Researcher: The target is a STAS/SEC14 domain-containing protein from Hymenobacteraceae: MHPTPHLQQVFKDDLISIQIDKDLSLLYVEWFKHPQSSEFREVYQRLADIILGSQVKYWLSDARAIHYLELGDQNWIIKEMAPLLKQSKLLKFARLITKEGMEMMDVVRLYDQLEHNPELVVKTKFELFNNSEDALEWLLADE

The starting nanobody, numbered sequentially along its chain, is: EVQLVESGGGVVQPGGSLRLSCVASRIIVSENIMAWYRQTPGNQRDWLATIDTDGDLYYADSVKGRFTVSRDNAKNTVYLQMNSLRPEDTALYYCRDIVYMYWGQGTLVTVSS

Predicted starting complex, target first:
């Protein structure tokens, strides 16, 4: 069992919404459609700044509308975004993907690299889920 | 278009103090999440402090207890009070709306021993 989030809207456009529950230290992101690469990178830059500035510990990303993650964007996250996240308090990241997405495991490699690559030294643990209840239970287990 | 103009930088001795100002136009600082960052050449930007729309304050561990962020809504201005300055605080300091990613031009702070 996990507490019920009480989310406040921080940002919303046609592509994504970003909400925060300050009491749970939870960032909730919902993707509404599959982004172009430039849109994906802009969103990730915005999210990195919000994570740093708000000092959240937990991030749930509902990415079930994202169909794939291009290798170039994966490499960009490792090179450009991971060092910024190193400055943050982020402890856990959970991504919701579709059941079909669970069978296409390229994203698993990315998150394994972020979590275990000694050159990046990112403390954040990364996990994939196909439903929000399991994700929230894992994210908030230590609370 | 949105403008953020930083000022108040300068040269100061270690242990000294400076107050930086960020005057905003075409956004309202109390309705946006406003933050201070700094950057040295060849390095990534460092987040320092945030004041959110509720007025809650957040600080990076490296500056906590030495720096204070505040705002004056009547002047549409965000401040960074920097005390107990050290040589490693030498950097270009930026004010920023972190959600919509607006940047100012920066103001230079030099702490010389």
């Amino acid at each position: 069992m996990h507490p019920t989030p009480h989310l406040q809207q921080v940002f919303k456009d046609d592509l994504i919404s970003i909400q925060i529950d300050k009491d749970l230290s939870l960032l909730y992101v919902e993707w509404f459609k599959h982004p172009q690469s430039s849109e994906f990178r802009e969103v990730y830059q915005r999210l990195a700044d919000i994570i740093l500035g708000s000092q959240v510990k937990y991030w749930l990303s509902d990415a079930r509308a994202i169909h794939y993650l291009e290798l170039g964007d994966q490499n960009w996250i490792i090179k450009e975004m991971a060092p910024l996240l190193k400055q943050s308090k982020l402890l856990k990241f959970a991504r919701l993907i579709t059941k079909e997405g669970m069978e296409m495991m390229d994203v698993v490699r990315l998150y394994d690299q972020l979590e275990h690559n000694p050159e990046l030294v990112v403390k954040t643990k990364f996990e994939l889920f196909n439903n929000s209840e399991d994700a929230l239970e894992w994210l908030l287990a230590d609370e | 278009e949105v403008q953020l103009v930083e000022s108040g930088g300068g040269v100061v001795q270690p242990g000294g103090s400076l107050r930086l100002s960020c005057v905003a136009s075409r956004i309202i600082v109390s309705e946006n999440i406003m933050a201070w960052y700094r950057q040295t050449p060849g390095n990534q930007r460092d987040w320092l402090a945030t004041i959110d729309t509720d007025g809650d304050l957040y600080y990076a561990d490296s500056v906590k207890g030495r720096f204070t962020v505040s705002r004056d809504n009547a002047k549409n201005t965000v401040y960074l009070q920097m005390n107990s300055l050290r040589p490693e605080d030498t950097a270009l300091y930026y004010c920023r709306d972190i959600v919509y990613m607006y940047w100012g031009q920066g103001t230079l702070v030099t702490v010389s021993s």

Modeller: All structures and binding changes here are computed from modelled interfaces rather than measured.

Researcher: What does Y to N at position 58 do? This CDR2 tyrosine rests against the target's S54 and Q55.

Modeller: The modelled interface improves, and this variant becomes the template. N58 still touches Q55 and adds a hydrogen bond to the backbone of target G53. A short amide probably suits that exposed backbone better than a long ring.

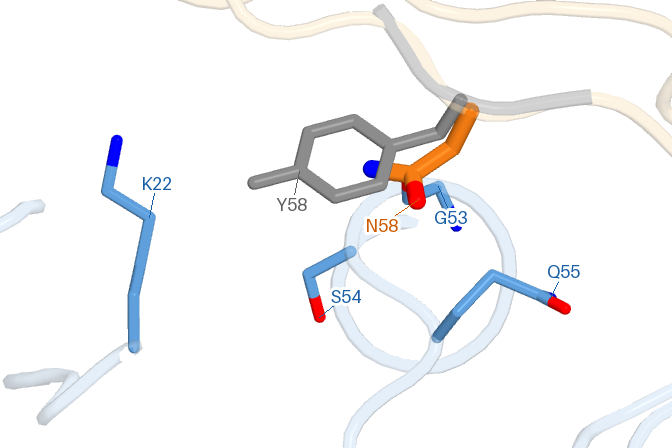
Y to N at position 58 beside target K22, G53, S54 and Q55, with the old side chain gray, the new one orange and target residues blue. Only one of the repeated predictions is pictured each time, with dashes for its possible hydrogen bonds; some don't hold up in repeat predictions, and the text doesn't count them.

Researcher: And I to T at position 28, in CDR1? The isoleucine has no lasting contact with the target.

Modeller: It scores level with the template, so I28 stays. Threonine makes no steady contact either, which likely explains why the added polarity matters little.

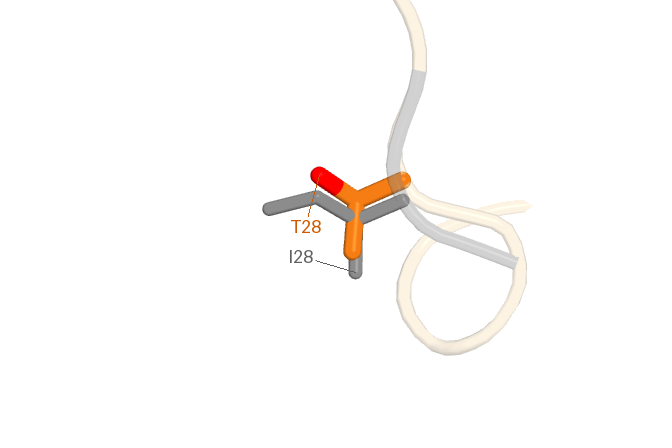
I to T at position 28, with no target residue near enough to draw.

Researcher: In CDR2, T50 sits against target G53 and hydrogen-bonds to its backbone. What about T to V at position 50?

Modeller: That is expected to hurt badly, and no reliable bound arrangement emerges. Valine is nearly the same shape but has a methyl in place of the hydroxyl, so a polar group may be needed beside this backbone.

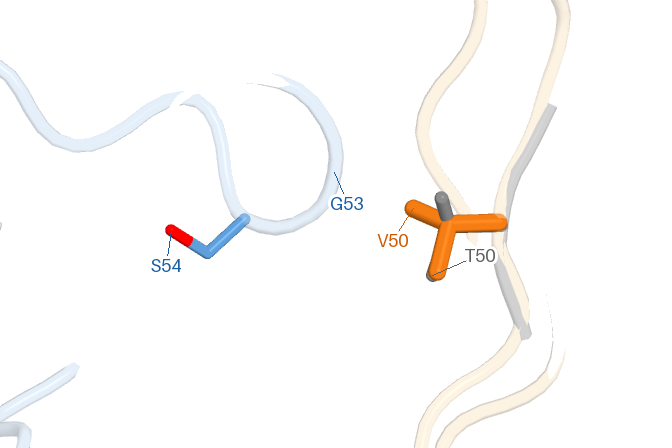
T to V at position 50, overlaid on the template's pose near target G53 and S54.

Researcher: How about I to R at position 98? This CDR3 residue lies against the target's helical D49 and I50.

Modeller: The variant scores far below the template, and its placement is uncertain. Although arginine could in principle pair with D49, a long, charged chain probably fits poorly where a compact hydrophobic one sat.

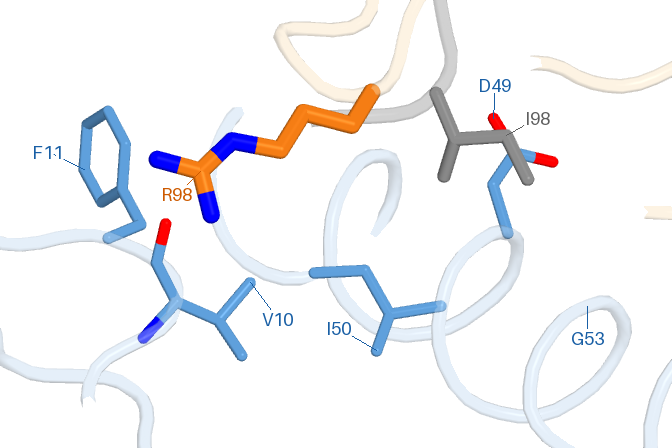
I to R at position 98, overlaid on the template's pose near target V10, F11, D49, I50 and G53.

Researcher: D56 is one of three CDR2 aspartates forming salt bridges with target K22. What happens with D to L at position 56?

Modeller: The nanobody is predicted to bind more weakly. Leucine only grazes K22 and cannot pair with its charge, so this salt bridge seems to count even with two others nearby.

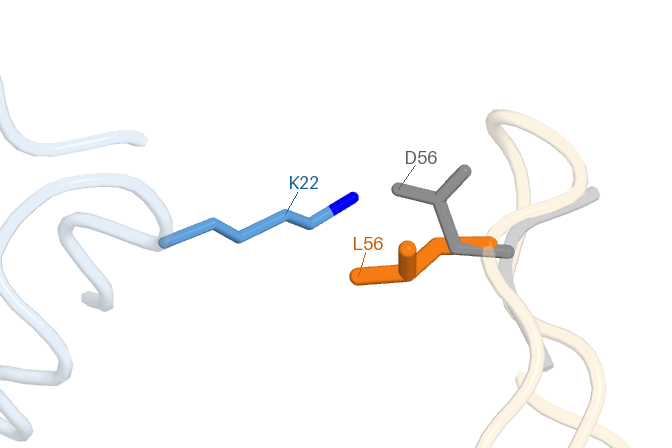
D to L at position 56, next to target K22.

Researcher: Its neighbour D54 pairs with the same lysine. What does D to Y at position 54 give?

Modeller: The modelled interface deteriorates. Tyrosine lies against target K22 and Q8 and hydrogen-bonds to Q8, but these contacts apparently fall short of replacing the charge pair.

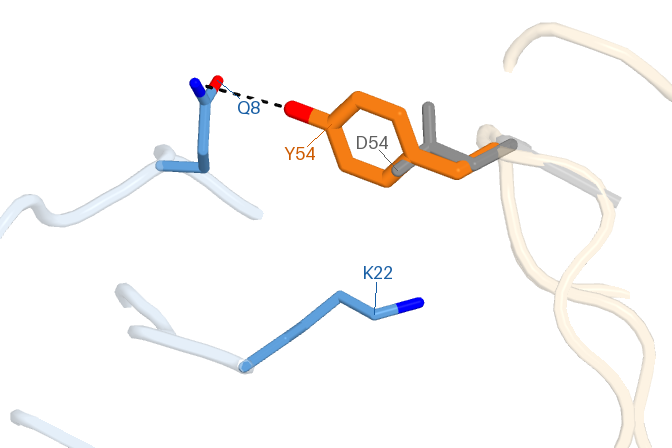
D to Y at position 54, with target Q8 and K22.

Researcher: What about N to V at position 58? The template's asparagine bonds to the backbone of target G53 and touches Q55.

Modeller: It is expected to hurt severely, with no dependable pose. Valine's side chain cannot make that hydrogen bond, but the original tyrosine managed without it too. Valine's branching close to the backbone, or its complete lack of polarity, may be the further problem.

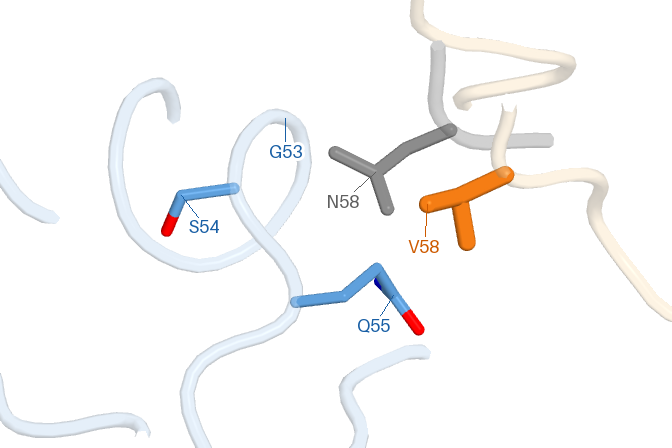
N to V at position 58, near target G53, S54 and Q55.

Researcher: In CDR3, R96 forms a salt bridge with target D49. How does R to G at position 96 fare?

Modeller: It scores far below the template, and the complex has no well-defined arrangement. Glycine removes the charge and loosens the backbone, and either could undermine the hold on the target's helix.

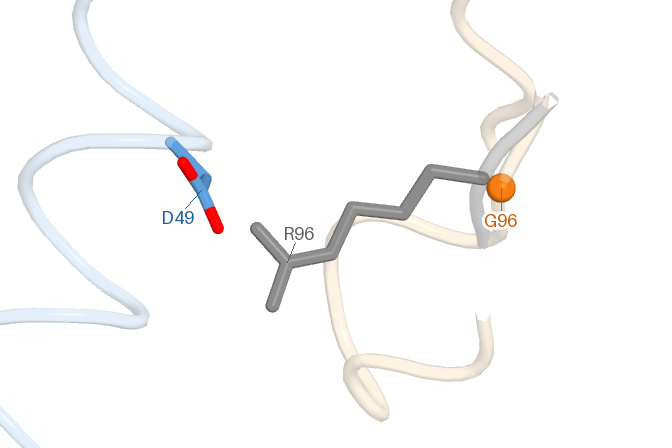
R to G at position 96, opposite target D49.

Researcher: And V to Y at position 99? This CDR3 valine nestles among target V10, F11 and I50, and its backbone hydrogen-bonds to target R46.

Modeller: Predicted binding is weaker. Tyrosine keeps the backbone bond and the F11 contact but loses V10 and I50. The nanobody's Y100 also leaves F11, while its R96 gains packing against D49. The ring is probably too large for this hydrophobic niche.

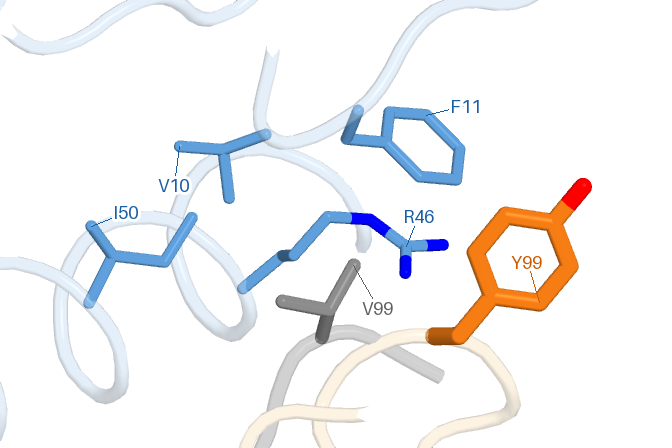
V to Y at position 99, among target V10, F11, R46 and I50.

Researcher: D52 is the other CDR2 aspartate paired with target K22. What comes of D to Y at position 52?

Modeller: The modelled interface deteriorates sharply. Tyrosine touches target K22 and S54 and bonds to the S54 backbone, and the nanobody's I98 reaches G53. However, its Y37, N58 and D61 lose their polar links to target D49, G53 and K89, respectively. That suggests a shift in the whole binder, on top of the lost charge.

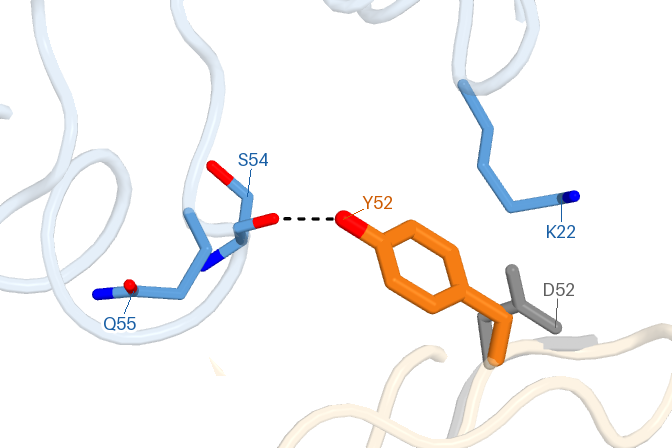
D to Y at position 52 near target K22, S54 and Q55, with the previous binder overlaid on the new pose.

Researcher: What if that same salt-bridging aspartate gets a different ring, D to W at position 52?

Modeller: It scores about even with the template, which keeps D52. Tryptophan spreads over target I20, K22 and S54. The nanobody's Y37 and N58 again lose their hydrogen bonds, but the D61 salt bridge survives, its R45 gains a backbone bond with target Q87, and R96 and I98 add packing. Gains and losses may roughly cancel.

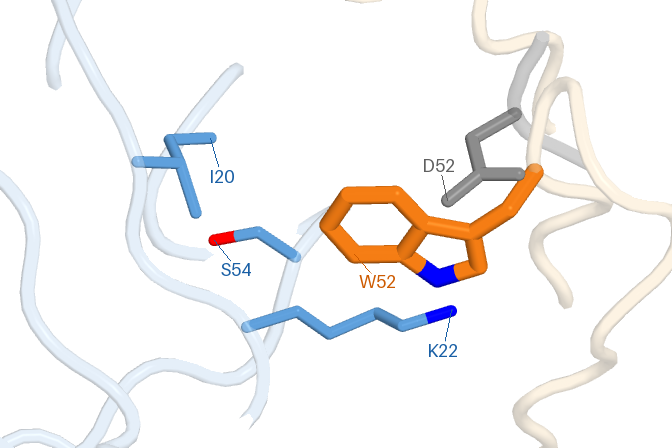
D to W at position 52, with target I20, K22 and S54.

Researcher: How about I to W at position 33? This CDR1 isoleucine just brushes target V10.

Modeller: The variant is predicted to bind more tightly and becomes the template, carrying both W33 and N58. Tryptophan lies against target V10, I50 and S54. Its broad ring likely fills space between strand and helix that isoleucine left open.

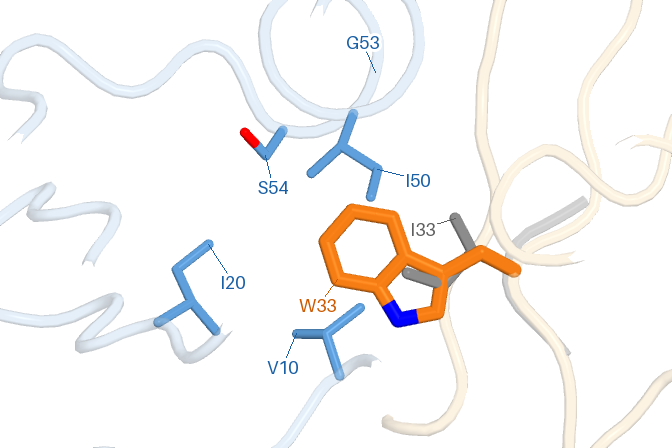
I to W at position 33, near target V10, I20, I50, G53 and S54.

Researcher: In CDR3, Y100 leans on target F11. What does Y to L at position 100 do?

Modeller: The prediction is essentially unchanged, and Y100 stays. Leucine has no persistent target contact, so the meeting of the two aromatic rings seems to contribute little.

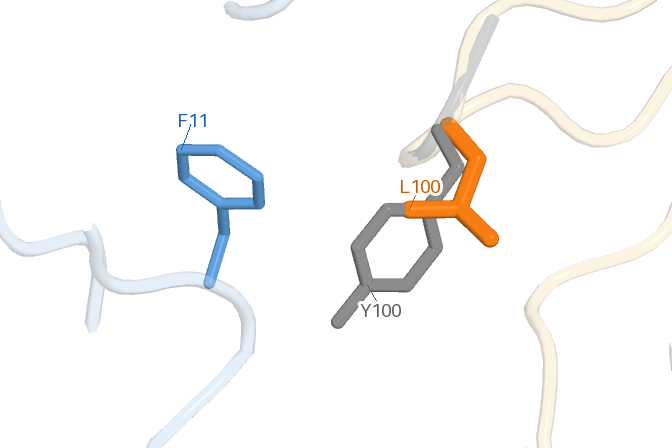
Y to L at position 100, beside target F11.

Researcher: And I to D at position 98? In this template the isoleucine rests on target D49.

Modeller: That swap is expected to hurt greatly, leaving no trustworthy pose. Aspartate would put a negative charge beside D49. Since arginine also fares badly here, the position probably needs a nonpolar side chain.

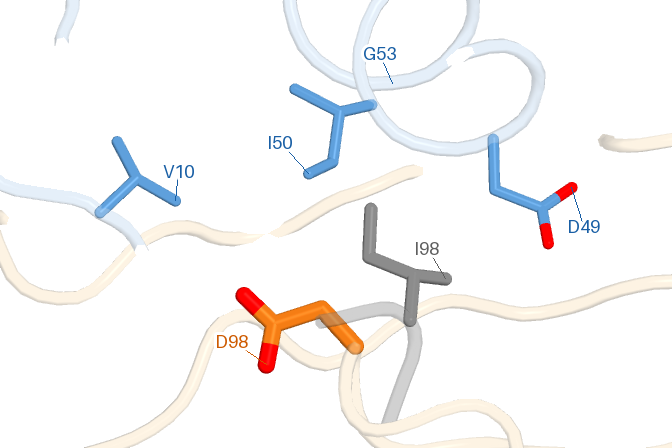
I to D at position 98, overlaid on the template's pose near target V10, D49, I50 and G53.

Researcher: What about V to G at position 99? Valine still contacts target V10, F11 and I50, with its backbone bonded to R46.

Modeller: It scores far below the template. Glycine keeps only the backbone bond. The nanobody's W33 moves from V10 and I50 to K22, and N58 loses its bond to G53, although I98 picks up I50 and G53. With tyrosine also unfavorable, valine's size seems to fit the niche and steady its neighbours.

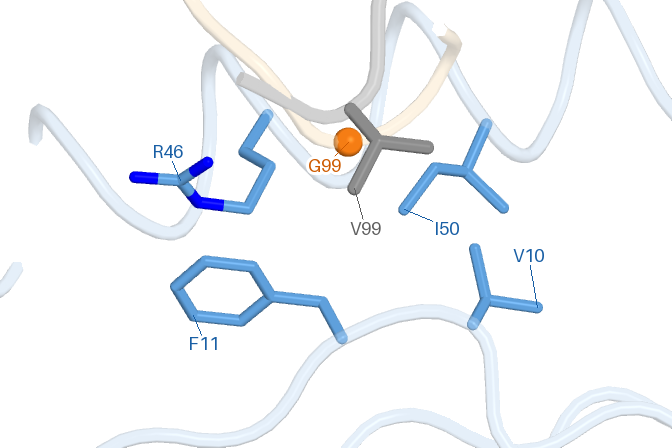
V to G at position 99, among target V10, F11, R46 and I50.

Researcher: With W33 present, D52 still pairs with target K22. How does D to W at position 52 fare in this template?

Modeller: This time the modelled interface deteriorates. W52 touches target K22 and S54 but not I20, and the nanobody's V99 loses I50. Its Q44 gains a bond to target E80, and its R45 links to D49 and Q87, apparently without compensating. The two tryptophans may compete for room near target S54, so a swap that is neutral in one template can cost in another.

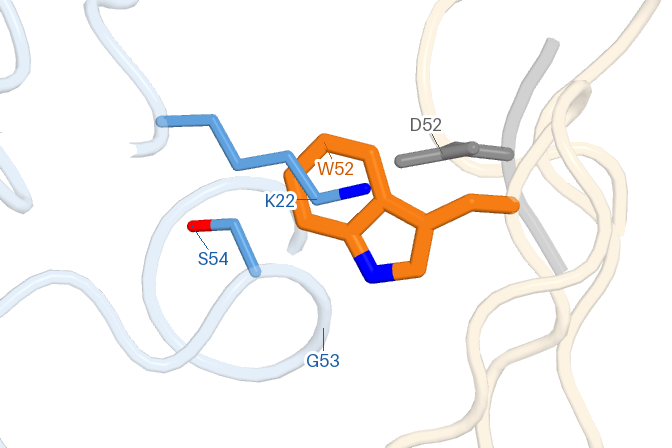
D to W at position 52, near target K22, G53 and S54.

Researcher: Which design is best overall?

Modeller: The template with Y to N at position 58 and I to W at position 33. It scores far above the start, with a confidently predicted interface: EVQLVESGGGVVQPGGSLRLSCVASRIIVSENWMAWYRQTPGNQRDWLATIDTDGDLNYADSVKGRFTVSRDNAKNTVYLQMNSLRPEDTALYYCRDIVYMYWGQGTLVTVSS

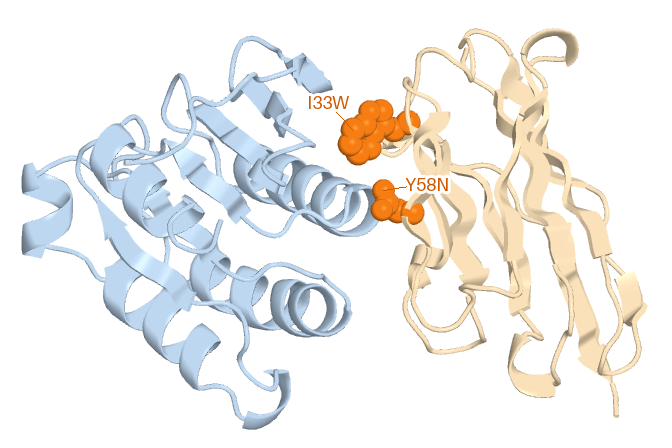
The final complex, with the target pale blue, the binder pale orange and the side chains that differ from the start as orange spheres.

Researcher: What does this target want from a binder?

Modeller: The predictions favor hydrophobic cover around target V10, F11 and I50, from a broad tryptophan at binder position 33 and a compact valine at 99, with isoleucine at 98 alongside. They favor complementary charges, with aspartates at 52, 54 and 56 around target K22 and arginine at 96 facing D49. Near target G53 they prefer small polar residues, threonine at 50 and asparagine at 58, although T50 shows only packing in the final model. Framework residues Y37, W47 and D61 also make contact, as does M101 in CDR3, but no variant tests them. Positions 28 and 100 tolerate the swaps tried.

The predictions argue against valine at 50 or 58, either charge at 98, glycine at 96 or 99, a bulky ring at 99, and trading the aspartates around K22 for large uncharged side chains.